User: The target is the thiamine biosynthesis protein ThiS from Campylobacterota.

Target sequence: MNIIINGVEKQFEKNDSIDKILKILCINSEIMAVSINMNIIKKDMWQTYKLKSGDKIEFLEFVGGG

Starting minibinder: SMRDKALLLAIEFQKPAREGLKERKVERLAEKLEGQPEEVLRIARNLAKASGSKTGRAFLALVEYVMAKKKGRAKETFEEVLERARRLVQ

A model of the two together, with the target as the first chain:
């Protein structure tokens, strides 16, 4: 499954959740928000949202926010 | 939602901030912010204030400039706030 993260294509397993992708990327910042195809996905959906190949993920990483 | 709109605008600011805050990109974002309801701008300001990051402080500067400009009370020109934001992300 190919996901576009901040304009860079990366491969993940078919059913990797947003939450798992964040862990795989070793993001040390607290993430304030996740956008998929310019739609905000609330944190309670990060484990269950169904990603598909070609999805564009953006993270809001305002360090110290939140 | 108004919060979602504010979050998306903050996300849109991160790309120019990583690229050195190019004038045309920041100008377009300022125009987009100016077109938002006041509530969206207040939420964006609060999100930026909660951040301790250089990028968050630069975004705060832009949001406050737009809010002041909409009220006819801006104390900085766009060029001045752009220069200040550039220094904040360094």
């Amino acid at each position: 499954m190919n996901i576009i993260i901040n304009g860079v294509e990366k491969q993940f397993e078919k059913n990797d959740s947003i939450d798992k992708i964040l862990k795989i990327l070793c993001i040390n910042s607290e993430i304030m928000a996740v956008s998929i195809n310019m739609n905000i996905i609330k944190k309670d959906m990060w484990q269950t949202y169904k990603l598909k190949s070609g999805d564009k993920i953006e993270f809001l990483e305002f360090v110290g926010g939140g | 939602s108004m919060r979602d709109k504010a979050l998306l605008l903050a996300i849109e600011f991160q790309k120019p901030a990583r690229e050195g805050l190019k004038e045309r990109k920041v100008e377009r974002l300022a125009e987009k912010l100016e077109g938002q309801p006041e509530e969206v701008l207040r939420i964006a300001r609060n999100l930026a204030k909660a951040s301790g990051s250089k990028t968050g402080r630069a975004f705060l500067a832009l949001v406050e400039y737009v809010m002041a400009k909409k009220k006819g009370r801006a104390k900085e020109t766009f060029e001045e706030v752009l220069e200040r934001a550039r220094r904040l992300v360094q």

Model: All structures and binding outcomes here are computational predictions, and none has been measured.

User: The binder's Lys15, in helix 1, has no steady contact with the target. Does Lys15Ile improve binding, or is it a liability?

Model: It improves predicted binding, so this design becomes the parent for further changes. Ile15 packs against target Glu58. The binder's Leu7 and Ile11 also gain packing with target Met32 and Met38 respectively, and its Gln14 hydrogen-bonds to Glu58, suggesting a better-seated helix.

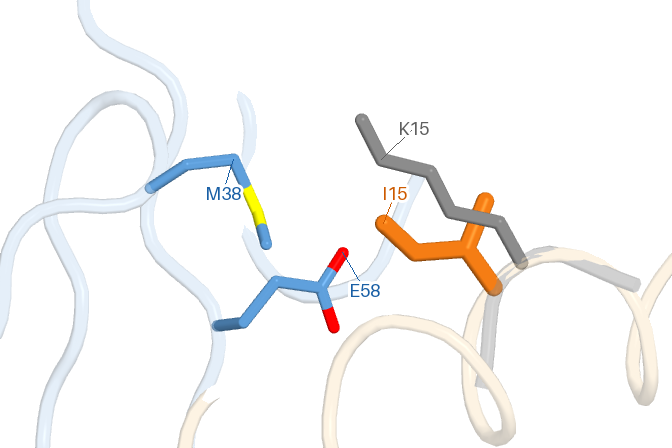
Lys15Ile beside target Met38 and Glu58, with the old side chain gray, the new one orange and target residues blue. In every panel, a dashed line is a polar contact in that particular model; the text follows the consensus of the predictions, so the two can differ.

User: Leu47, in binder helix 3, rests against target Met32. Would Leu47Met strengthen the grip?

Model: No, predicted binding stays roughly where it was, and the parent stands. Met47 also rests against Met32, so the two hydrophobic side chains appear interchangeable here.

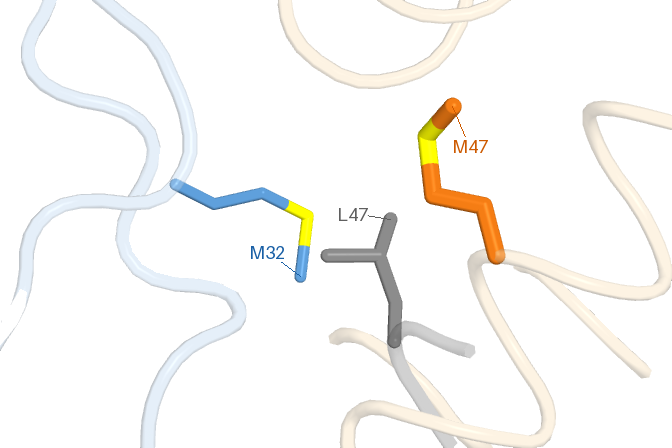
Leu47Met beside target Met32.

User: Ile43, in the same helix, makes no steady target contact. Should Ile43Trp bind worse than the parent?

Model: Yes, it is predicted to bind far worse and is dropped. No reliable bound arrangement emerges, so contacts cannot explain why. The bulky ring may disturb the binder's own packing.

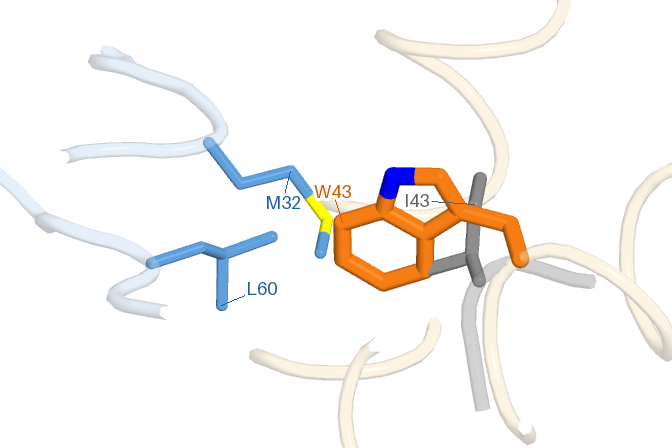
Ile43Trp laid onto the parent's pose, with target Met32 and Leu60.

User: The binder's Leu8 lies against target Met38 and Ile40. Judge Leu8Ser: does binding drop?

Model: Yes, predicted binding drops sharply, so Leu8 stays. The binder can no longer be placed with confidence. Small, polar serine probably cannot cover this hydrophobic patch as leucine does.

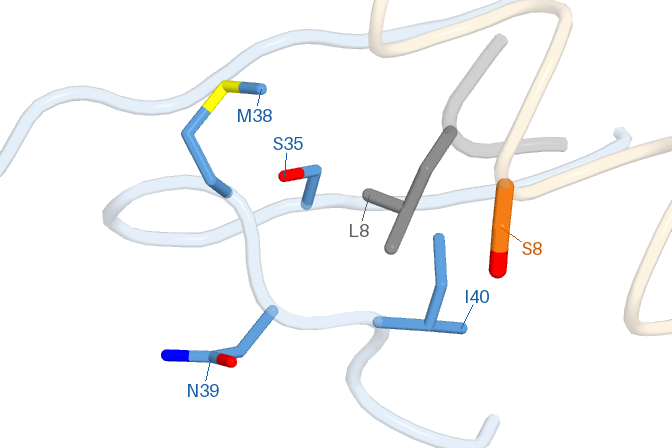
Leu8Ser with target Ser35, Met38, Asn39 and Ile40.

User: Lys49, in binder helix 3, has no steady target partner. If the parent acquires Lys49Tyr, which way would binding move?

Model: Probably nowhere; the prediction stays flat and the parent is kept. Tyr49 finds no partner either, which likely explains why.

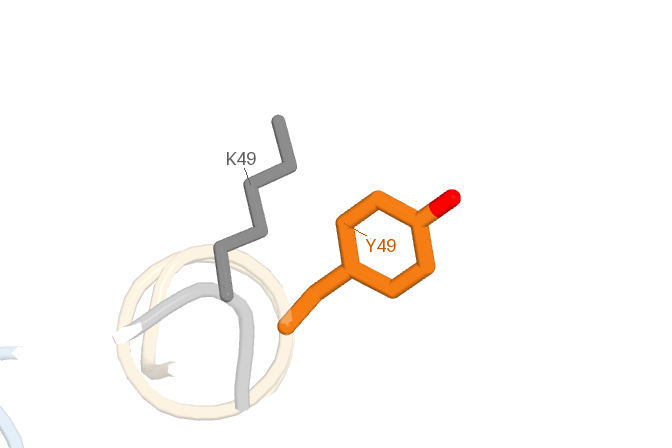
Lys49Tyr, with no target residue close enough to draw.

User: The binder's Gln14 hydrogen-bonds to target Glu58 and the backbone of Phe59. Does Gln14His help, or is it a liability?

Model: It's a serious predicted liability and is not kept. No dependable complex emerges. Histidine's more rigid ring may be unable to reproduce glutamine's hydrogen bonds to that target strand.

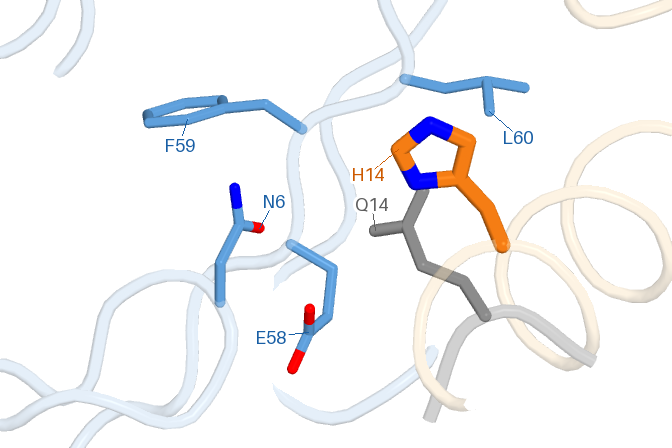
Gln14His with target Asn6, Glu58, Phe59 and Leu60.

User: The binder's Ile11 packs against target Met38, Glu58 and Leu60. Its Arg18 touches target Asn6, hydrogen-bonds to that residue's backbone and forms a salt bridge with Glu58. Would Ile11Arg with Arg18Phe strengthen the grip?

Model: No, the modelled grip weakens greatly, with no trustworthy pose, and the parent stands. Putting a charge among hydrophobic residues and removing a salt bridge could each hurt, but their effects cannot be separated.

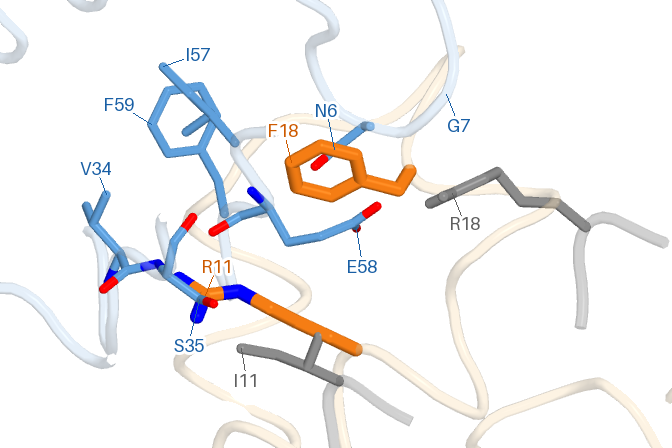
Ile11Arg and Arg18Phe laid onto the parent's pose, with target residues including Asn6, Ser35 and Glu58.

User: The binder's Ser51 only grazes target Val63, while its Arg18 engages Asn6 and Glu58. Should Arg18His with Ser51Met bind worse than the parent?

Model: Yes, the prediction is worse, so neither change is kept. Met51 packs against target Leu60 and makes a backbone-to-backbone hydrogen bond with Val63. However, His18 has no steady contact, and binder Gln14 loses its bond to Glu58. Those losses plausibly outweigh the gains.

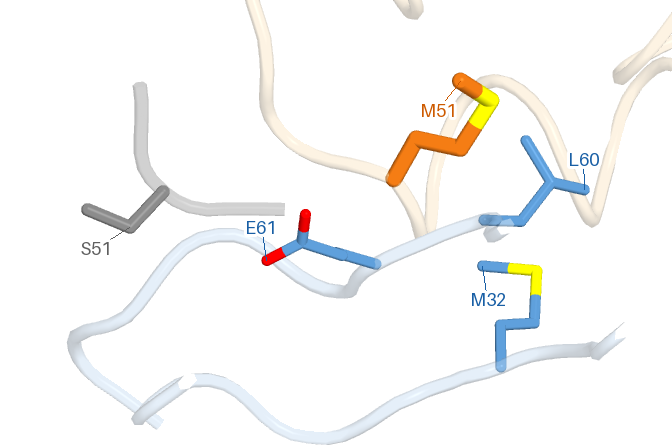
Ser51Met with target Met32, Leu60 and Glu61.

User: The binder's Asp4 touches target Ile40 and forms a salt bridge with target Lys42. Judge Asp4Leu with Arg18Tyr, which also replaces the partner of Asn6 and Glu58: does binding drop?

Model: Yes, computed binding drops steeply, and the parent remains. The binder's placement becomes uncertain. Neither new side chain can form a salt bridge, a possible cause, though neither change can be blamed alone.

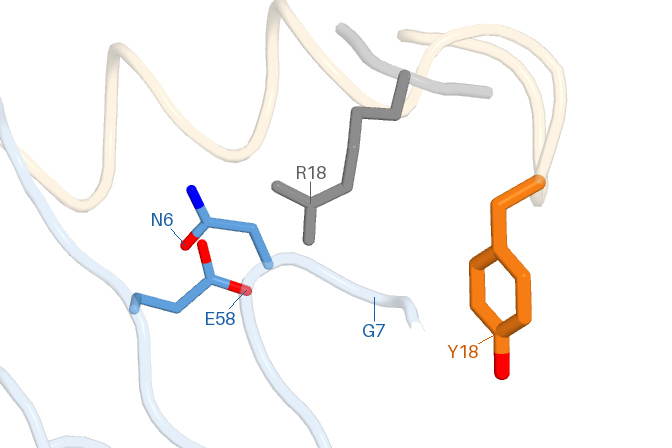
Arg18Tyr laid onto the parent's pose, with target Asn6, Gly7 and Glu58.

User: The binder's Ile15 sits against target Glu58. If the parent acquires Ile15Arg, which way would binding move?

Model: Downward, the prediction says, so Ile15 stays. Arg15 forms a salt bridge with Glu58, but the contacts that binder Leu7, Ile11 and Gln14 gained with isoleucine disappear. Like lysine, this long, charged side chain seems to seat the helix less well.

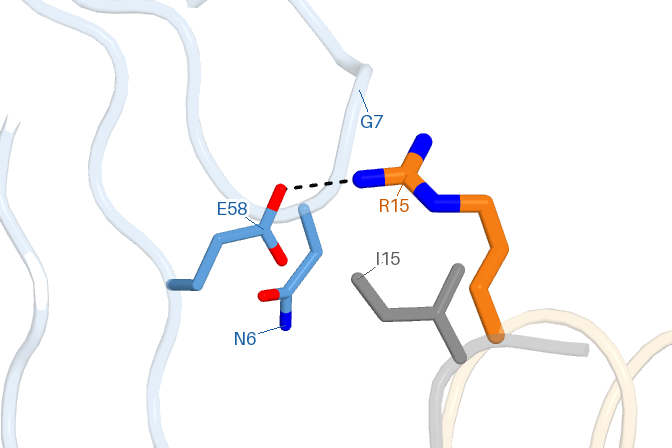
Ile15Arg with target Asn6, Gly7 and Glu58.

User: The binder's Ala10 touches target Leu60, and its Ala50 touches target Phe62. Does Ala10Phe with Ala50Ser improve binding, or is it a liability?

Model: It greatly improves predicted binding, making this design the parent. Phe10 packs against target Met32 as well as Leu60, while Ser50 only brushes Met32 and Phe62. Target Val63 gains a backbone-to-backbone hydrogen bond with binder Ser51 and packing with binder Ser53. The ring plausibly fills hydrophobic space that alanine leaves empty, but serine may contribute too.

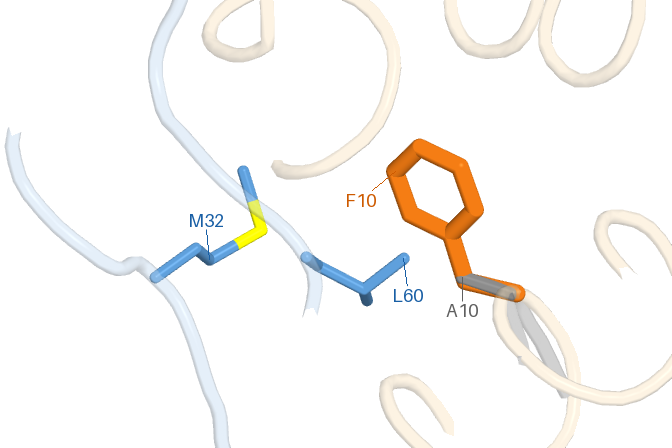
Ala10Phe with target Met32 and Leu60.

User: Lys25, in binder helix 2, has no steady target contact. Would Lys25Glu strengthen the grip?

Model: No, expected binding stays about where it was, and the parent is unchanged. Glu25 is also away from the interface, where reversing the charge apparently matters little.

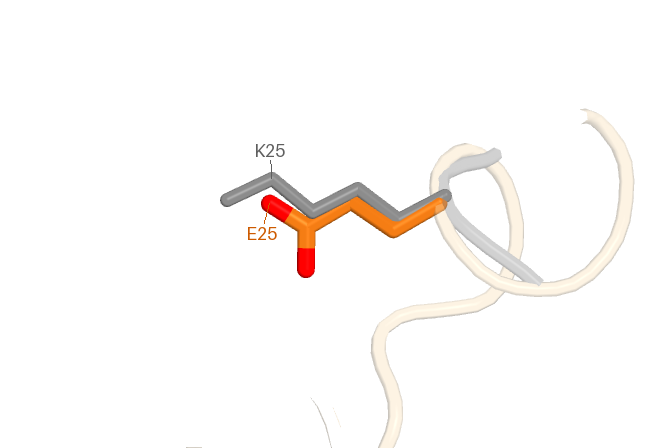
Lys25Glu, with no target residue near enough to show.

User: The binder's Gln14 still hydrogen-bonds to target Glu58 and the Phe59 backbone, while its Pro16 has no steady partner. Should Gln14Arg with Pro16Leu bind worse than the parent?

Model: No, it is predicted to bind better and becomes the parent. Arg14 keeps the Phe59 bond, forms a salt bridge with Glu58, hydrogen-bonds to target Asn6 and lies against target Leu60. Binder Ile11 loses Leu60, and binder Arg18 loses its bond to the Asn6 backbone. Arginine's reach and charge probably suit this site. Leu16 makes no steady contact, but replacing proline may stabilize the helix, so the credit is unresolved.

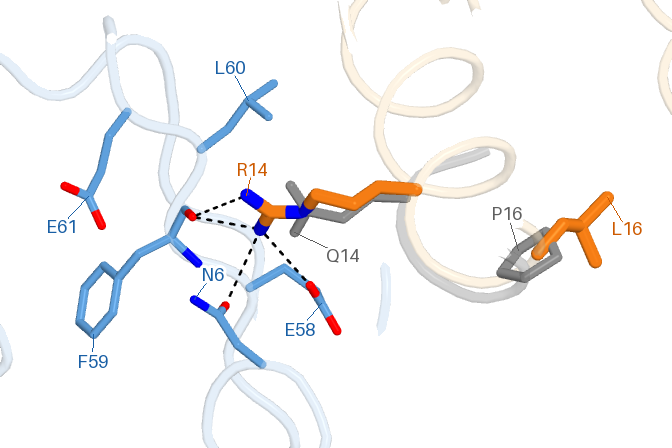
Gln14Arg and Pro16Leu with target Asn6, Glu58, Phe59, Leu60 and Glu61.

User: The binder's Ile15 now just skims target Met38 and Glu58, and its Arg18 touches Asn6 and pairs with Glu58. Judge Ile15Asn with Arg18Ser: does binding drop?

Model: Yes, predicted binding falls a long way, and both changes are discarded. Asn15 hardly reaches Glu58 and Ser18 has no steady contact, although binder Ile11 regains target Leu60. The lost salt bridge is a likely cause, and losing isoleucine may add to it.

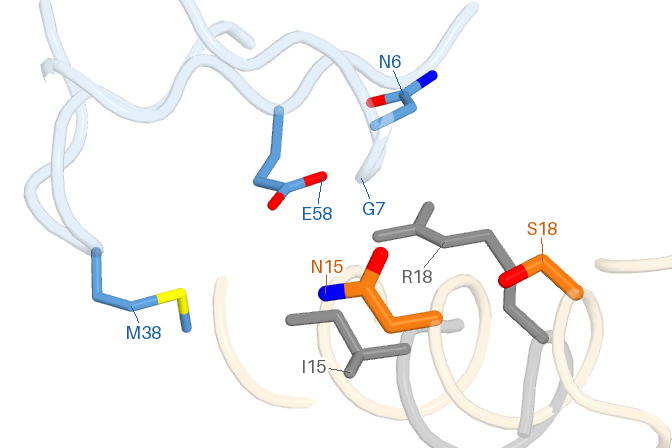
Ile15Asn and Arg18Ser with target Asn6, Gly7, Met38 and Glu58.

User: The binder's Leu7 nestles against target Met32, Ala33 and Ile40, and its Leu8 against Met38 and Ile40. If the parent acquires Leu7His and Leu8Val, which way would binding move?

Model: Far downward, by prediction, so both leucines stay. No convincing bound structure emerges. Histidine is more polar and valine shorter, so either or both may spoil the hydrophobic fit.

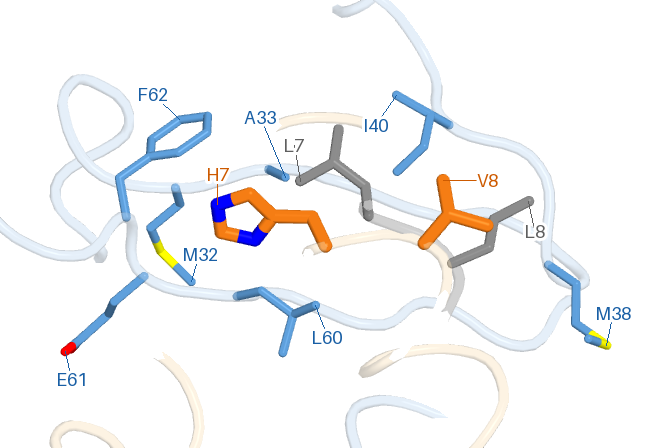
Leu7His and Leu8Val with target residues including Met32, Ala33, Met38 and Ile40.

User: The binder's Ile15 lightly touches target Met38 and Glu58, as its Ser50 does Met32 and Phe62. Does Ile15Lys with Ser50Lys help, or is it a liability?

Model: It's a predicted liability, and the parent stands. Lys15 grazes the same residues and Lys50 packs against Phe62, so the contacts explain little. The result fits the earlier preference for isoleucine at position 15, though Lys50 may share the blame.

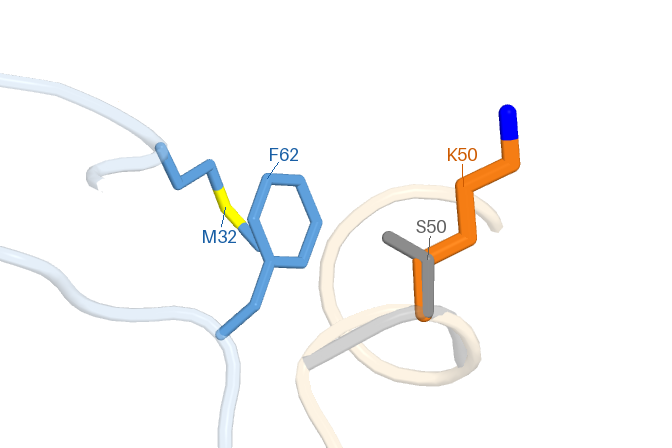
Ser50Lys with target Met32 and Phe62.

User: Which design is best overall?

Model: The one carrying Ala10Phe, Gln14Arg, Lys15Ile, Pro16Leu and Ala50Ser. It is predicted to bind far better than the start, with a confidently modelled interface.

Final sequence: SMRDKALLLFIEFRILAREGLKERKVERLAEKLEGQPEEVLRIARNLAKSSGSKTGRAFLALVEYVMAKKKGRAKETFEEVLERARRLVQ

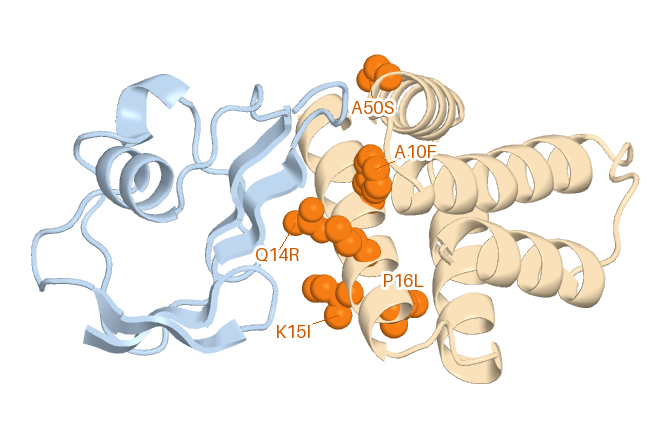
The final complex, with the target pale blue, the binder pale orange and side chains that differ from the start as orange spheres.

User: What does this target want from a binder?

Model: The predictions favor an interface carried mainly by binder helix 1. Its hydrophobic Leu7, Leu8, Phe10 and Ile11 cover target Met32, Ala33, Met38, Ile40 and Leu60. Farther along, the long, positive Arg14 and Arg18 reach target Glu58 and Asn6, with Arg14 also bonding to the Phe59 backbone. Position 15 does better with isoleucine than with lysine or arginine, despite the acidic Glu58 nearby. Binder Leu47 adds hydrophobic packing against Met32, while Ser51 and Ser53 meet target Val63.

The predictions disfavor serine at binder position 8, histidine at 14 and tryptophan at 43. Every design replacing Asp4, Leu7, Ile11 or Arg18 also fares worse, though always alongside another change, so keeping them is the cautious choice.